The target was phosphoribosyl-AMP cyclohydrolase.

Target sequence: MSTELSPEISALLKDPSALIPAIAQDIHSGEVLMLAYVNAQSLAATLATGRATYWSRSRNELWEKGATSGHTQLVHSIALDCDGDALLFKVEQTGAACHTGDRTCFHRNIEIAR

Starting binder sequence: SNDGVAMIIKEFARKMVKAETNKERKKIFRDFAAEFGVDPPDDDDENFDDEIEAELAPIVARAIRKKMENS

Computed backbone of the complex, before any changes:
Amino acid sequence: MSTELSPEISALLKDPSALIPAIAQDIHSGEVLMLAYVNAQSLAATLATGRATYWSRSRNELWEKGATSGHTQLVHSIALDCDGDALLFKVEQTGAACHTGDRTCFHRNIEIAR
Amino acid sequence: SNDGVAMIIKEFARKMVKAETNKERKKIFRDFAAEFGVDPPDDDDENFDDEIEAELAPIVARAIRKKMENS
Repeated sequence: MSTELSPEISALLKDPSALIPAIAQDIHSGEVLMLAYVNAQSLAATLATGRATYWSRSRNELWEKGATSGHTQLVHSIALDCDGDALLFKVEQTGAACHTGDRTCFHRNIEIAR
Repeated sequence: SNDGVAMIIKEFARKMVKAETNKERKKIFRDFAAEFGVDPPDDDDENFDDEIEAELAPIVARAIRKKMENS
């Protein structure tokens, strides 16, 4: 059984049935760690556990960042945009984000062709 | 600042939510990245999922920060 979003928080959202973009920002460095999406279910799970939980549109399921690796995102605060349609998660990543101990995960090589 | 980077990405993300297909989402993401000089791989539309987008966002965020510092 999933956790339900409280009526007070649901009322703040522009559209509680829609996906809401969520930006995870590291609370210590201020660096943007990722962009993801939440729905009412995943936002409720985030609030209940204190761990950032997103919604995967491609898999149609909840996605808790780092659940397998143990490098979860502890949510210190959630700010809702004044229009009620975008969220900012101030997070602290538990442990290393990558195998190298970096606080961000940049081990995928992207070739910049010119 | 990093707060300014997050605000820019937030405005972009509102466009991403409105897209109805992965093809549209990939196009919006690639157009936004190009504004900041990032040219990510143009993989198959079906492989552009939420997890790949999430991993690419910090790369674009760094490029936005660099542009803001040079302004």

All structures and binding outcomes described here were predicted by computation, and none was measured.

The first design changed binder alanine 6 to glutamine and proline 58 to aspartate. Put simply, the pair was predicted to make the binder stick to the target less tightly. Ala6, in helix 1, had only grazed target Ile23, while Pro58, in helix 3, had rested against target Leu33. The variant could not be placed reliably on the target, so its new contacts were unknown. Both changes brought polar groups toward hydrophobic side chains, a plausible cost, but neither could be blamed alone. The starting design remained the parent sequence, the one on which further changes were made.

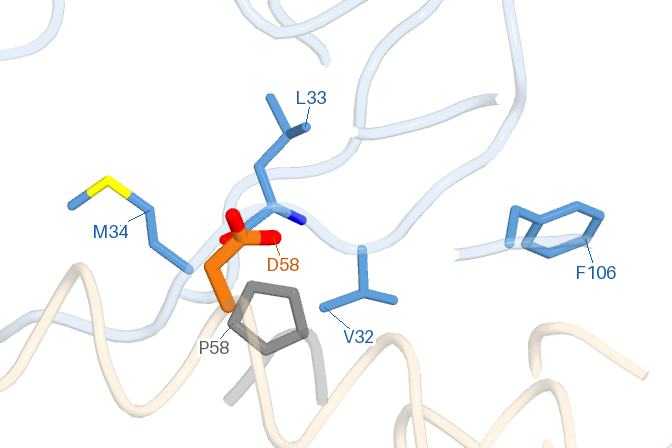
Binder proline 58 to aspartate near target Val32, Leu33, Met34 and Phe106, with the old side chain in gray, the new one in orange and target residues in blue. These views use one predicted model apiece and draw its polar contacts as dashes; some don't hold up in repeat predictions, and the text doesn't count them.

Changing glutamate 53 to phenylalanine, in binder helix 3, probably lowered affinity for the target, according to the model. Glu53 had lain against target Tyr37, hydrogen bonded to it and formed a salt bridge with target Arg57. No dependable bound structure emerged with Phe53. A phenyl ring can supply neither polar interaction, and its bulk may also have been hard to fit between these neighbors. The parent sequence was kept.

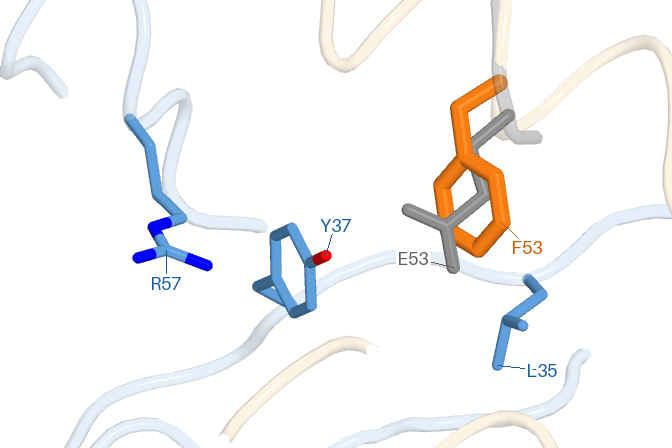
Binder glutamate 53 to phenylalanine, with target Leu35, Tyr37 and Arg57.

With arginine 25 changed to aspartate in binder helix 2, predicted binding went far down relative to the parent sequence. Arg25 had leaned on target Arg57 even though both are positively charged. An aspartate might seem the more natural partner, yet the variant had no convincing placement on the target. Arginines can stack through their flat guanidinium groups, so the long side chain may have offered a contact that a short acid could not replace. Arg25 stayed.

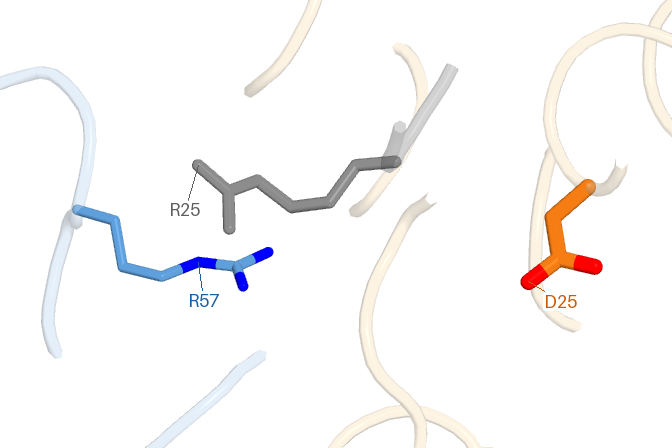
Binder arginine 25 to aspartate, overlaid on the parent's pose beside target Arg57.

The next design changed proline 58 to alanine in binder helix 3, which, per the model, probably left recognition of the target intact. Ala58 touched target Leu33 as Pro58 had. This suggested that the proline ring was dispensable and that another small nonpolar side chain could serve. With no advantage to the change, the parent sequence kept its proline.

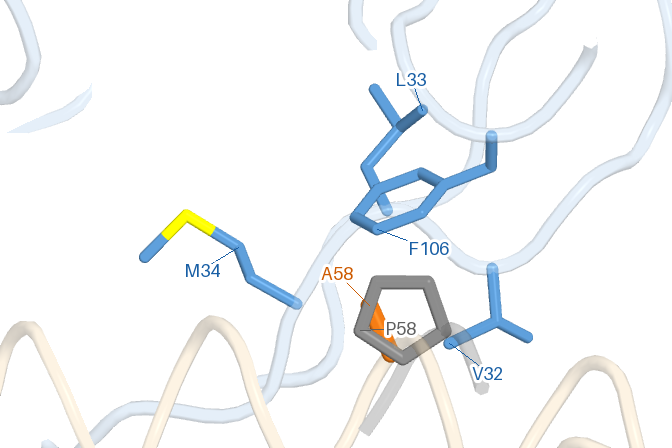
Binder proline 58 to alanine, with target Val32, Leu33, Met34 and Phe106.

Binder asparagine 2 to serine was then combined with arginine 25 to glutamine. Set against the parent sequence, this variant was predicted to bind far more weakly. Asn2, near the start of helix 1, had sat against target Gly30 and hydrogen bonded to its backbone, while Arg25 had met target Arg57. The new complex was too uncertain to interpret. Serine may have been too short for the hydrogen bond, and another large loss on replacing Arg25 hinted that the arginine mattered, but this design could not separate the effects. Both changes were dropped.

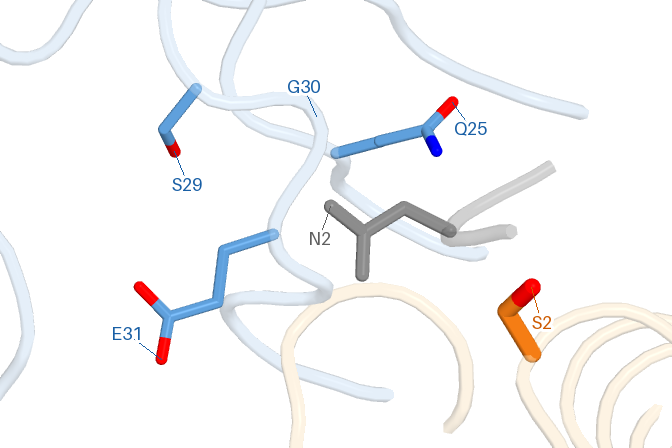
Binder asparagine 2 to serine, overlaid on the parent's pose near target Gln25, Ser29, Gly30 and Glu31.

In plain terms, changing alanine 57 to serine in helix 3 was expected to make the binder hold the target much less tightly. Ala57 had nestled against target Met34 and Leu35, whereas the serine variant found no well-defined binding position. Serine adds only a hydroxyl, but a hydroxyl that gives up water needs another hydrogen-bond partner. These hydrophobic side chains probably offered little in return. The change was not kept.

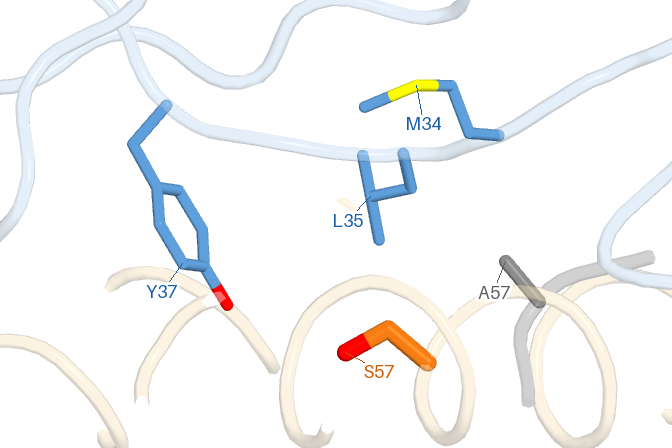
Binder alanine 57 to serine, with target Met34, Leu35 and Tyr37.

Per the model, changing arginine 62 to lysine in binder helix 3 probably did not alter affinity for the target. Arg62 had only brushed target Glu31 and Phe106, and Lys62 made no lasting contact. Elsewhere, binder Arg14 gained a salt bridge with target Asp83, to no evident benefit. Position 62 seemed peripheral enough to accept a swap that preserved its charge, and the parent sequence stood.

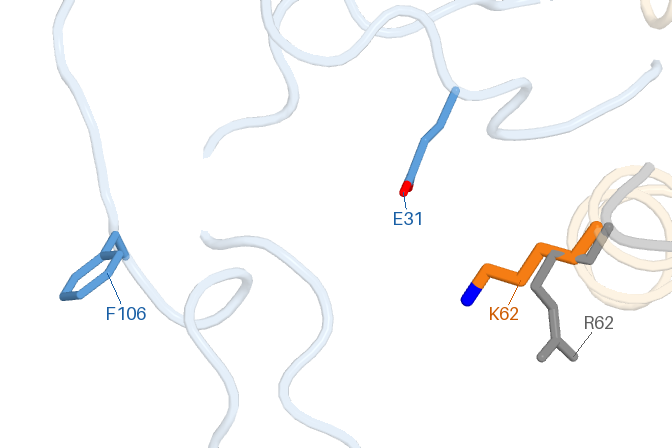
Binder arginine 62 to lysine, with target Glu31 and Phe106.

With arginine 14 changed to lysine in binder helix 1, predicted binding went up relative to the parent sequence. Arg14 had formed a salt bridge with target Asp85. Lys14 kept that bridge, lay against Asp85 and also paired with target Asp81 and Asp83. Its compact charged tip may have fitted among the clustered carboxylates more readily than the broad end of arginine. This design became the parent sequence.

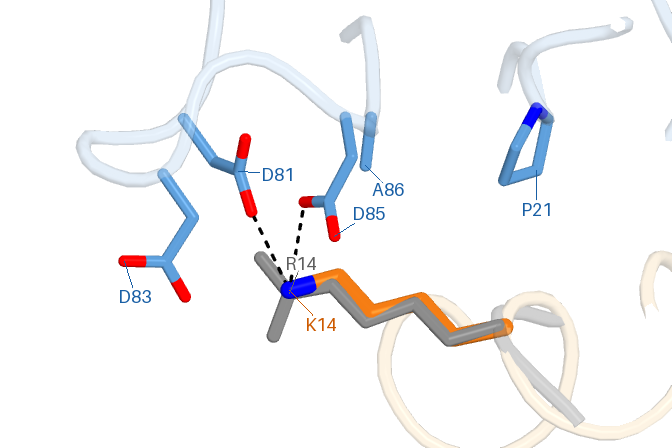
Binder arginine 14 to lysine, with target Pro21, Asp81, Asp83, Asp85 and Ala86.

One position earlier in helix 1, binder alanine 13 was changed to tyrosine. By the model's estimate, this probably impaired recognition of the target severely. The methyl group of Ala13 had fitted against target Pro21 and Leu35, and with Tyr13 no trustworthy complex was obtained. The likely reason was steric: where a helix approaches its partner this closely, a large ring can hold the surfaces apart. Ala13 was retained.

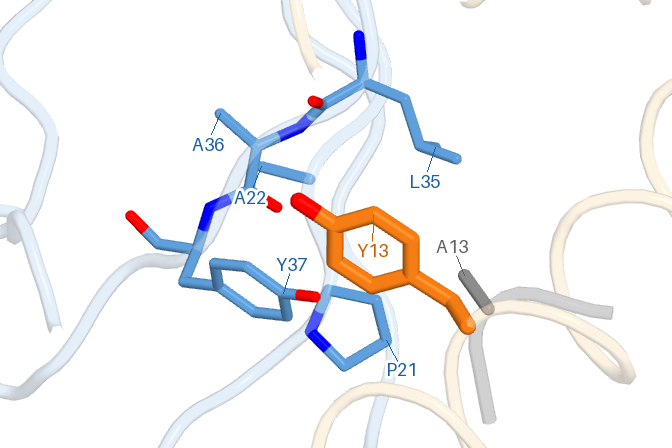
Binder alanine 13 to tyrosine, with target Pro21, Ala22, Leu35, Ala36 and Tyr37.

Another design changed glutamate 51 to aspartate in binder helix 3. Compared with the parent sequence, the variant was computed to bind more weakly. Glu51 had formed a salt bridge with target Arg59 and rested on target Trp63. Asp51 kept the bridge but lost the tryptophan, and binder Lys10 also stopped packing against target Asp81. Since the charge was unchanged, the extra methylene of glutamate appeared to supply useful reach and surface. Glu51 stayed.

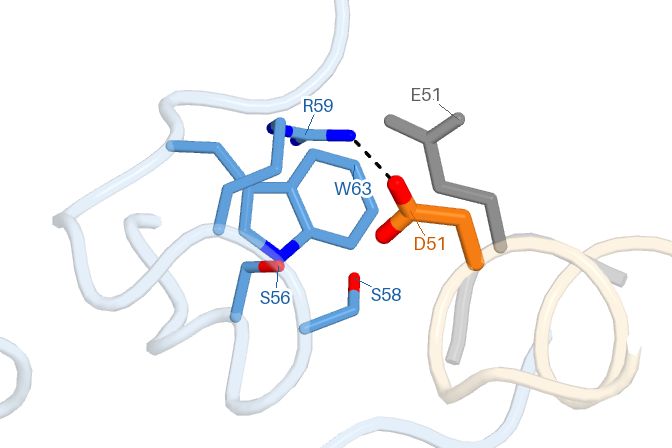
Binder glutamate 51 to aspartate, with target Ser56, Ser58, Arg59 and Trp63.

Put simply, changing alanine 57 to methionine in helix 3 was predicted to make the binder stick more tightly. Met57 met the same target residues as Ala57, namely Met34 and Leu35. Elsewhere, the backbone of binder Val17 gained a hydrogen bond to target Arg57, while binder Lys10 lost contact with target Ile23. A longer, flexible nonpolar side chain may have covered the hydrophobic patch more fully, a reading that also fitted the poor result with serine. Met57 joined Lys14 in the parent sequence.

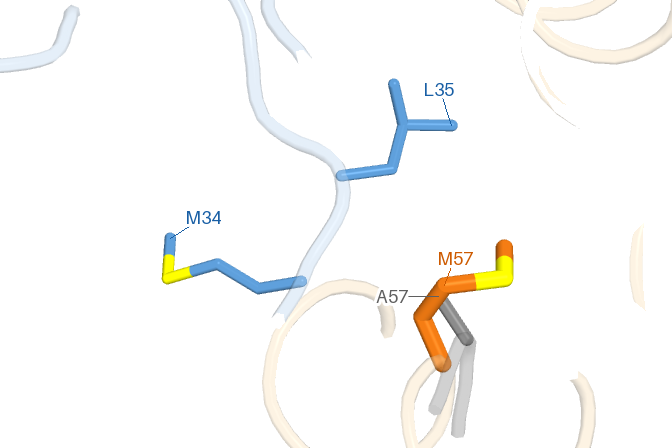
Binder alanine 57 to methionine, with target Met34 and Leu35.

Alanine 6 to valine and phenylalanine 12 to leucine came together in binder helix 1. Per the model, the pair probably left affinity unchanged. Ala6 had skimmed target Ile23 and Val32, and Val6 extended that light contact to Gln25 and Leu88. Leu12, however, gave up the contact that Phe12 had made with target Leu35. Binder Ile9 also lost target Leu35, binder Met16 lost target Tyr37, and binder Asn2 lost a hydrogen bond to the backbone of target Ser29. A gain may have offset a loss, or neither change may have mattered much. Neither was carried forward from this design.

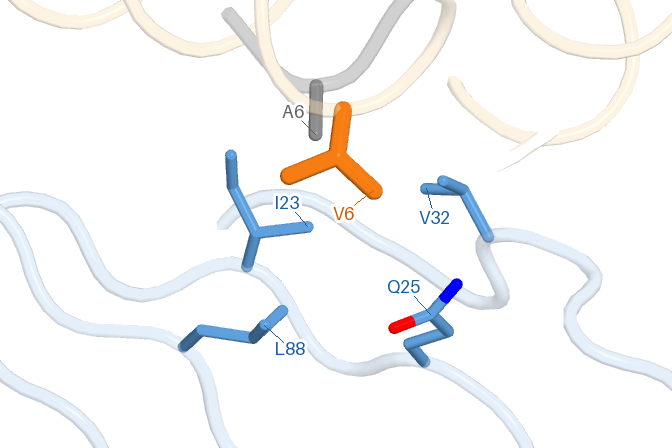
Binder alanine 6 to valine, with target Ile23, Gln25, Val32 and Leu88.

With glutamate 11 changed to proline in binder helix 1, modelled binding rose above that of the parent sequence. Neither residue made persistent contact with the target, and the only difference noted elsewhere was that binder Ile9 no longer rested on target Leu35. The contacts did not explain the result, and because proline usually disturbs a helix, it offered no general rule. Pro11 entered the parent sequence.

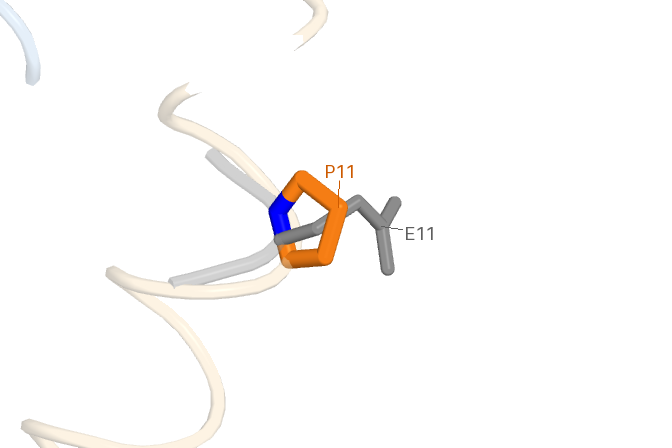
Binder glutamate 11 to proline, with no target residue near enough to be drawn.

The next design changed binder lysine 14 to glutamine and glutamate 51 to aspartate. According to the model, these changes probably impaired recognition of the target. In helix 1, neutral Gln14 made only a hydrogen bond to target Asp85, where Lys14 had formed salt bridges with Asp81, Asp83 and Asp85. In helix 3, Asp51 again held target Arg59 but lost Trp63. That change had already been unfavorable alone, so any added cost of removing the lysine's charge was plausible but not isolated. The parent sequence was kept.

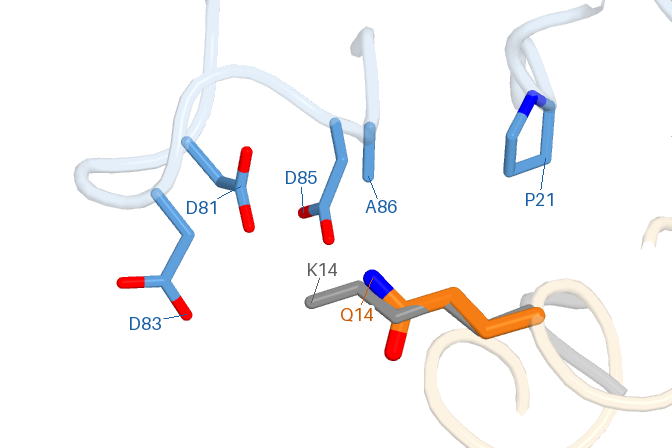
Binder lysine 14 to glutamine, with target Pro21, Asp81, Asp83, Asp85 and Ala86.

Binder alanine 6 to valine was then paired with glutamate 53 to alanine. Versus the parent sequence, this variant was predicted to bind more tightly. In helix 1, Val6 settled against target Leu88, whereas Ala6 had scarcely reached Ile23 and Val32. In helix 3, Ala53 gave up the glutamate's interactions with target Tyr37 and Arg57. Nearby contacts shifted too: binder Met16 gained target Leu35, the backbone of binder Ala19 hydrogen bonded to target Arg57, and binder Asp50 lost its packing on that arginine and its hydrogen bond to the arginine's backbone. Neither change could take sole credit, but Glu53 was evidently replaceable here, suggesting that bulk had contributed to the earlier phenylalanine result. Both changes were carried forward.

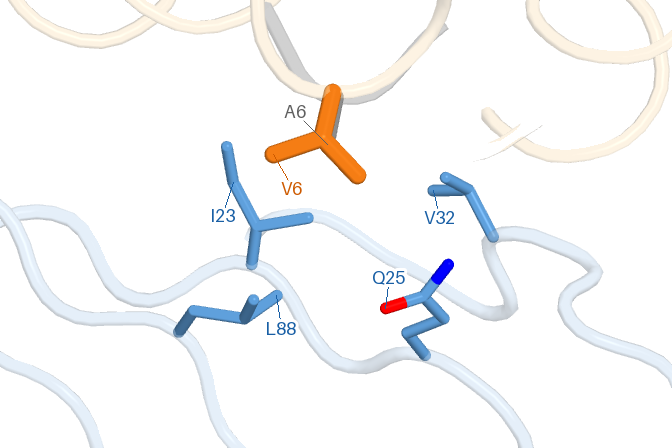
Binder alanine 6 to valine, shown among target Ile23, Gln25, Val32 and Leu88.

Another design changed binder aspartate 49 to threonine and alanine 53 back to glutamate. In short, the pair was expected to make the binder grip the target more tightly. In the loop before helix 3, Thr49 lay against target Ser58, which Asp49 had only grazed. Glu53 recovered its packing and hydrogen bond with target Tyr37 and its salt bridge with target Arg57. Binder Asp50 regained its lost contacts with that arginine, and its backbone hydrogen bonded to target Ser58. In exchange, binder Met16 left target Leu35, and the backbones of binder Val17 and Ala19 released target Arg57. A closer fit to this target loop may have outweighed those losses, though the share of each change was unknown. Both were kept.

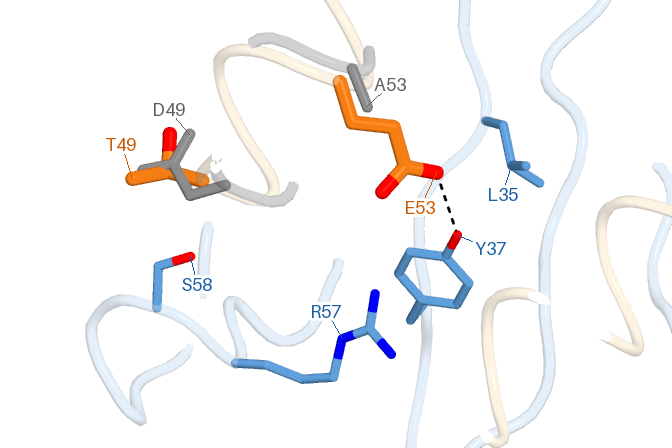
Binder alanine 53 to glutamate and aspartate 49 to threonine, with target Leu35, Tyr37, Arg57 and Ser58.

That design was the best overall, with a confidently modelled interface and far better predicted binding than the start. It differed from the starting binder by Val6, Pro11, Lys14, Thr49 and Met57.

Final binder sequence: SNDGVVMIIKPFAKKMVKAETNKERKKIFRDFAAEFGVDPPDDDDENFTDEIEAELMPIVARAIRKKMENS

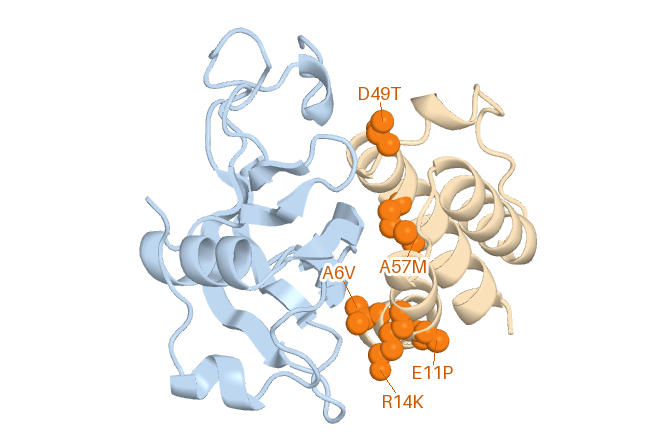
The whole final complex, with the target in pale blue, the binder in pale orange and side chains that differ from the start as orange spheres.

Taken together, the predictions favored a binder that laid nonpolar side chains from helices 1 and 3 across the target's strands. Binder Val6, Ile9, Phe12, Ala13, Met16 and Val17 covered a surface including target Pro21, Ile23, Leu35, Tyr37 and Leu88, while binder Ala54, Met57, Pro58 and Ala61 followed target Val32 through Leu35. Position 13 favored a small side chain, position 57 a longer hydrophobic one, and position 58 accepted proline or alanine.

Around that core, the predictions favored lysine at binder position 14 for target Asp81, Asp83 and Asp85, and glutamate at 51 to reach both target Arg59 and Trp63. In the best design, binder Arg25, Thr49, Asp50 and Glu53 gathered around target Arg57 and Ser58, and binder Asn2 held the backbone of target Ser29 and Gly30. The binder changes they argued against were aromatic bulk at 13 or 53, a small polar side chain at 57, a shortened acid at 51, and replacing Arg25 merely because it sat beside another positive charge.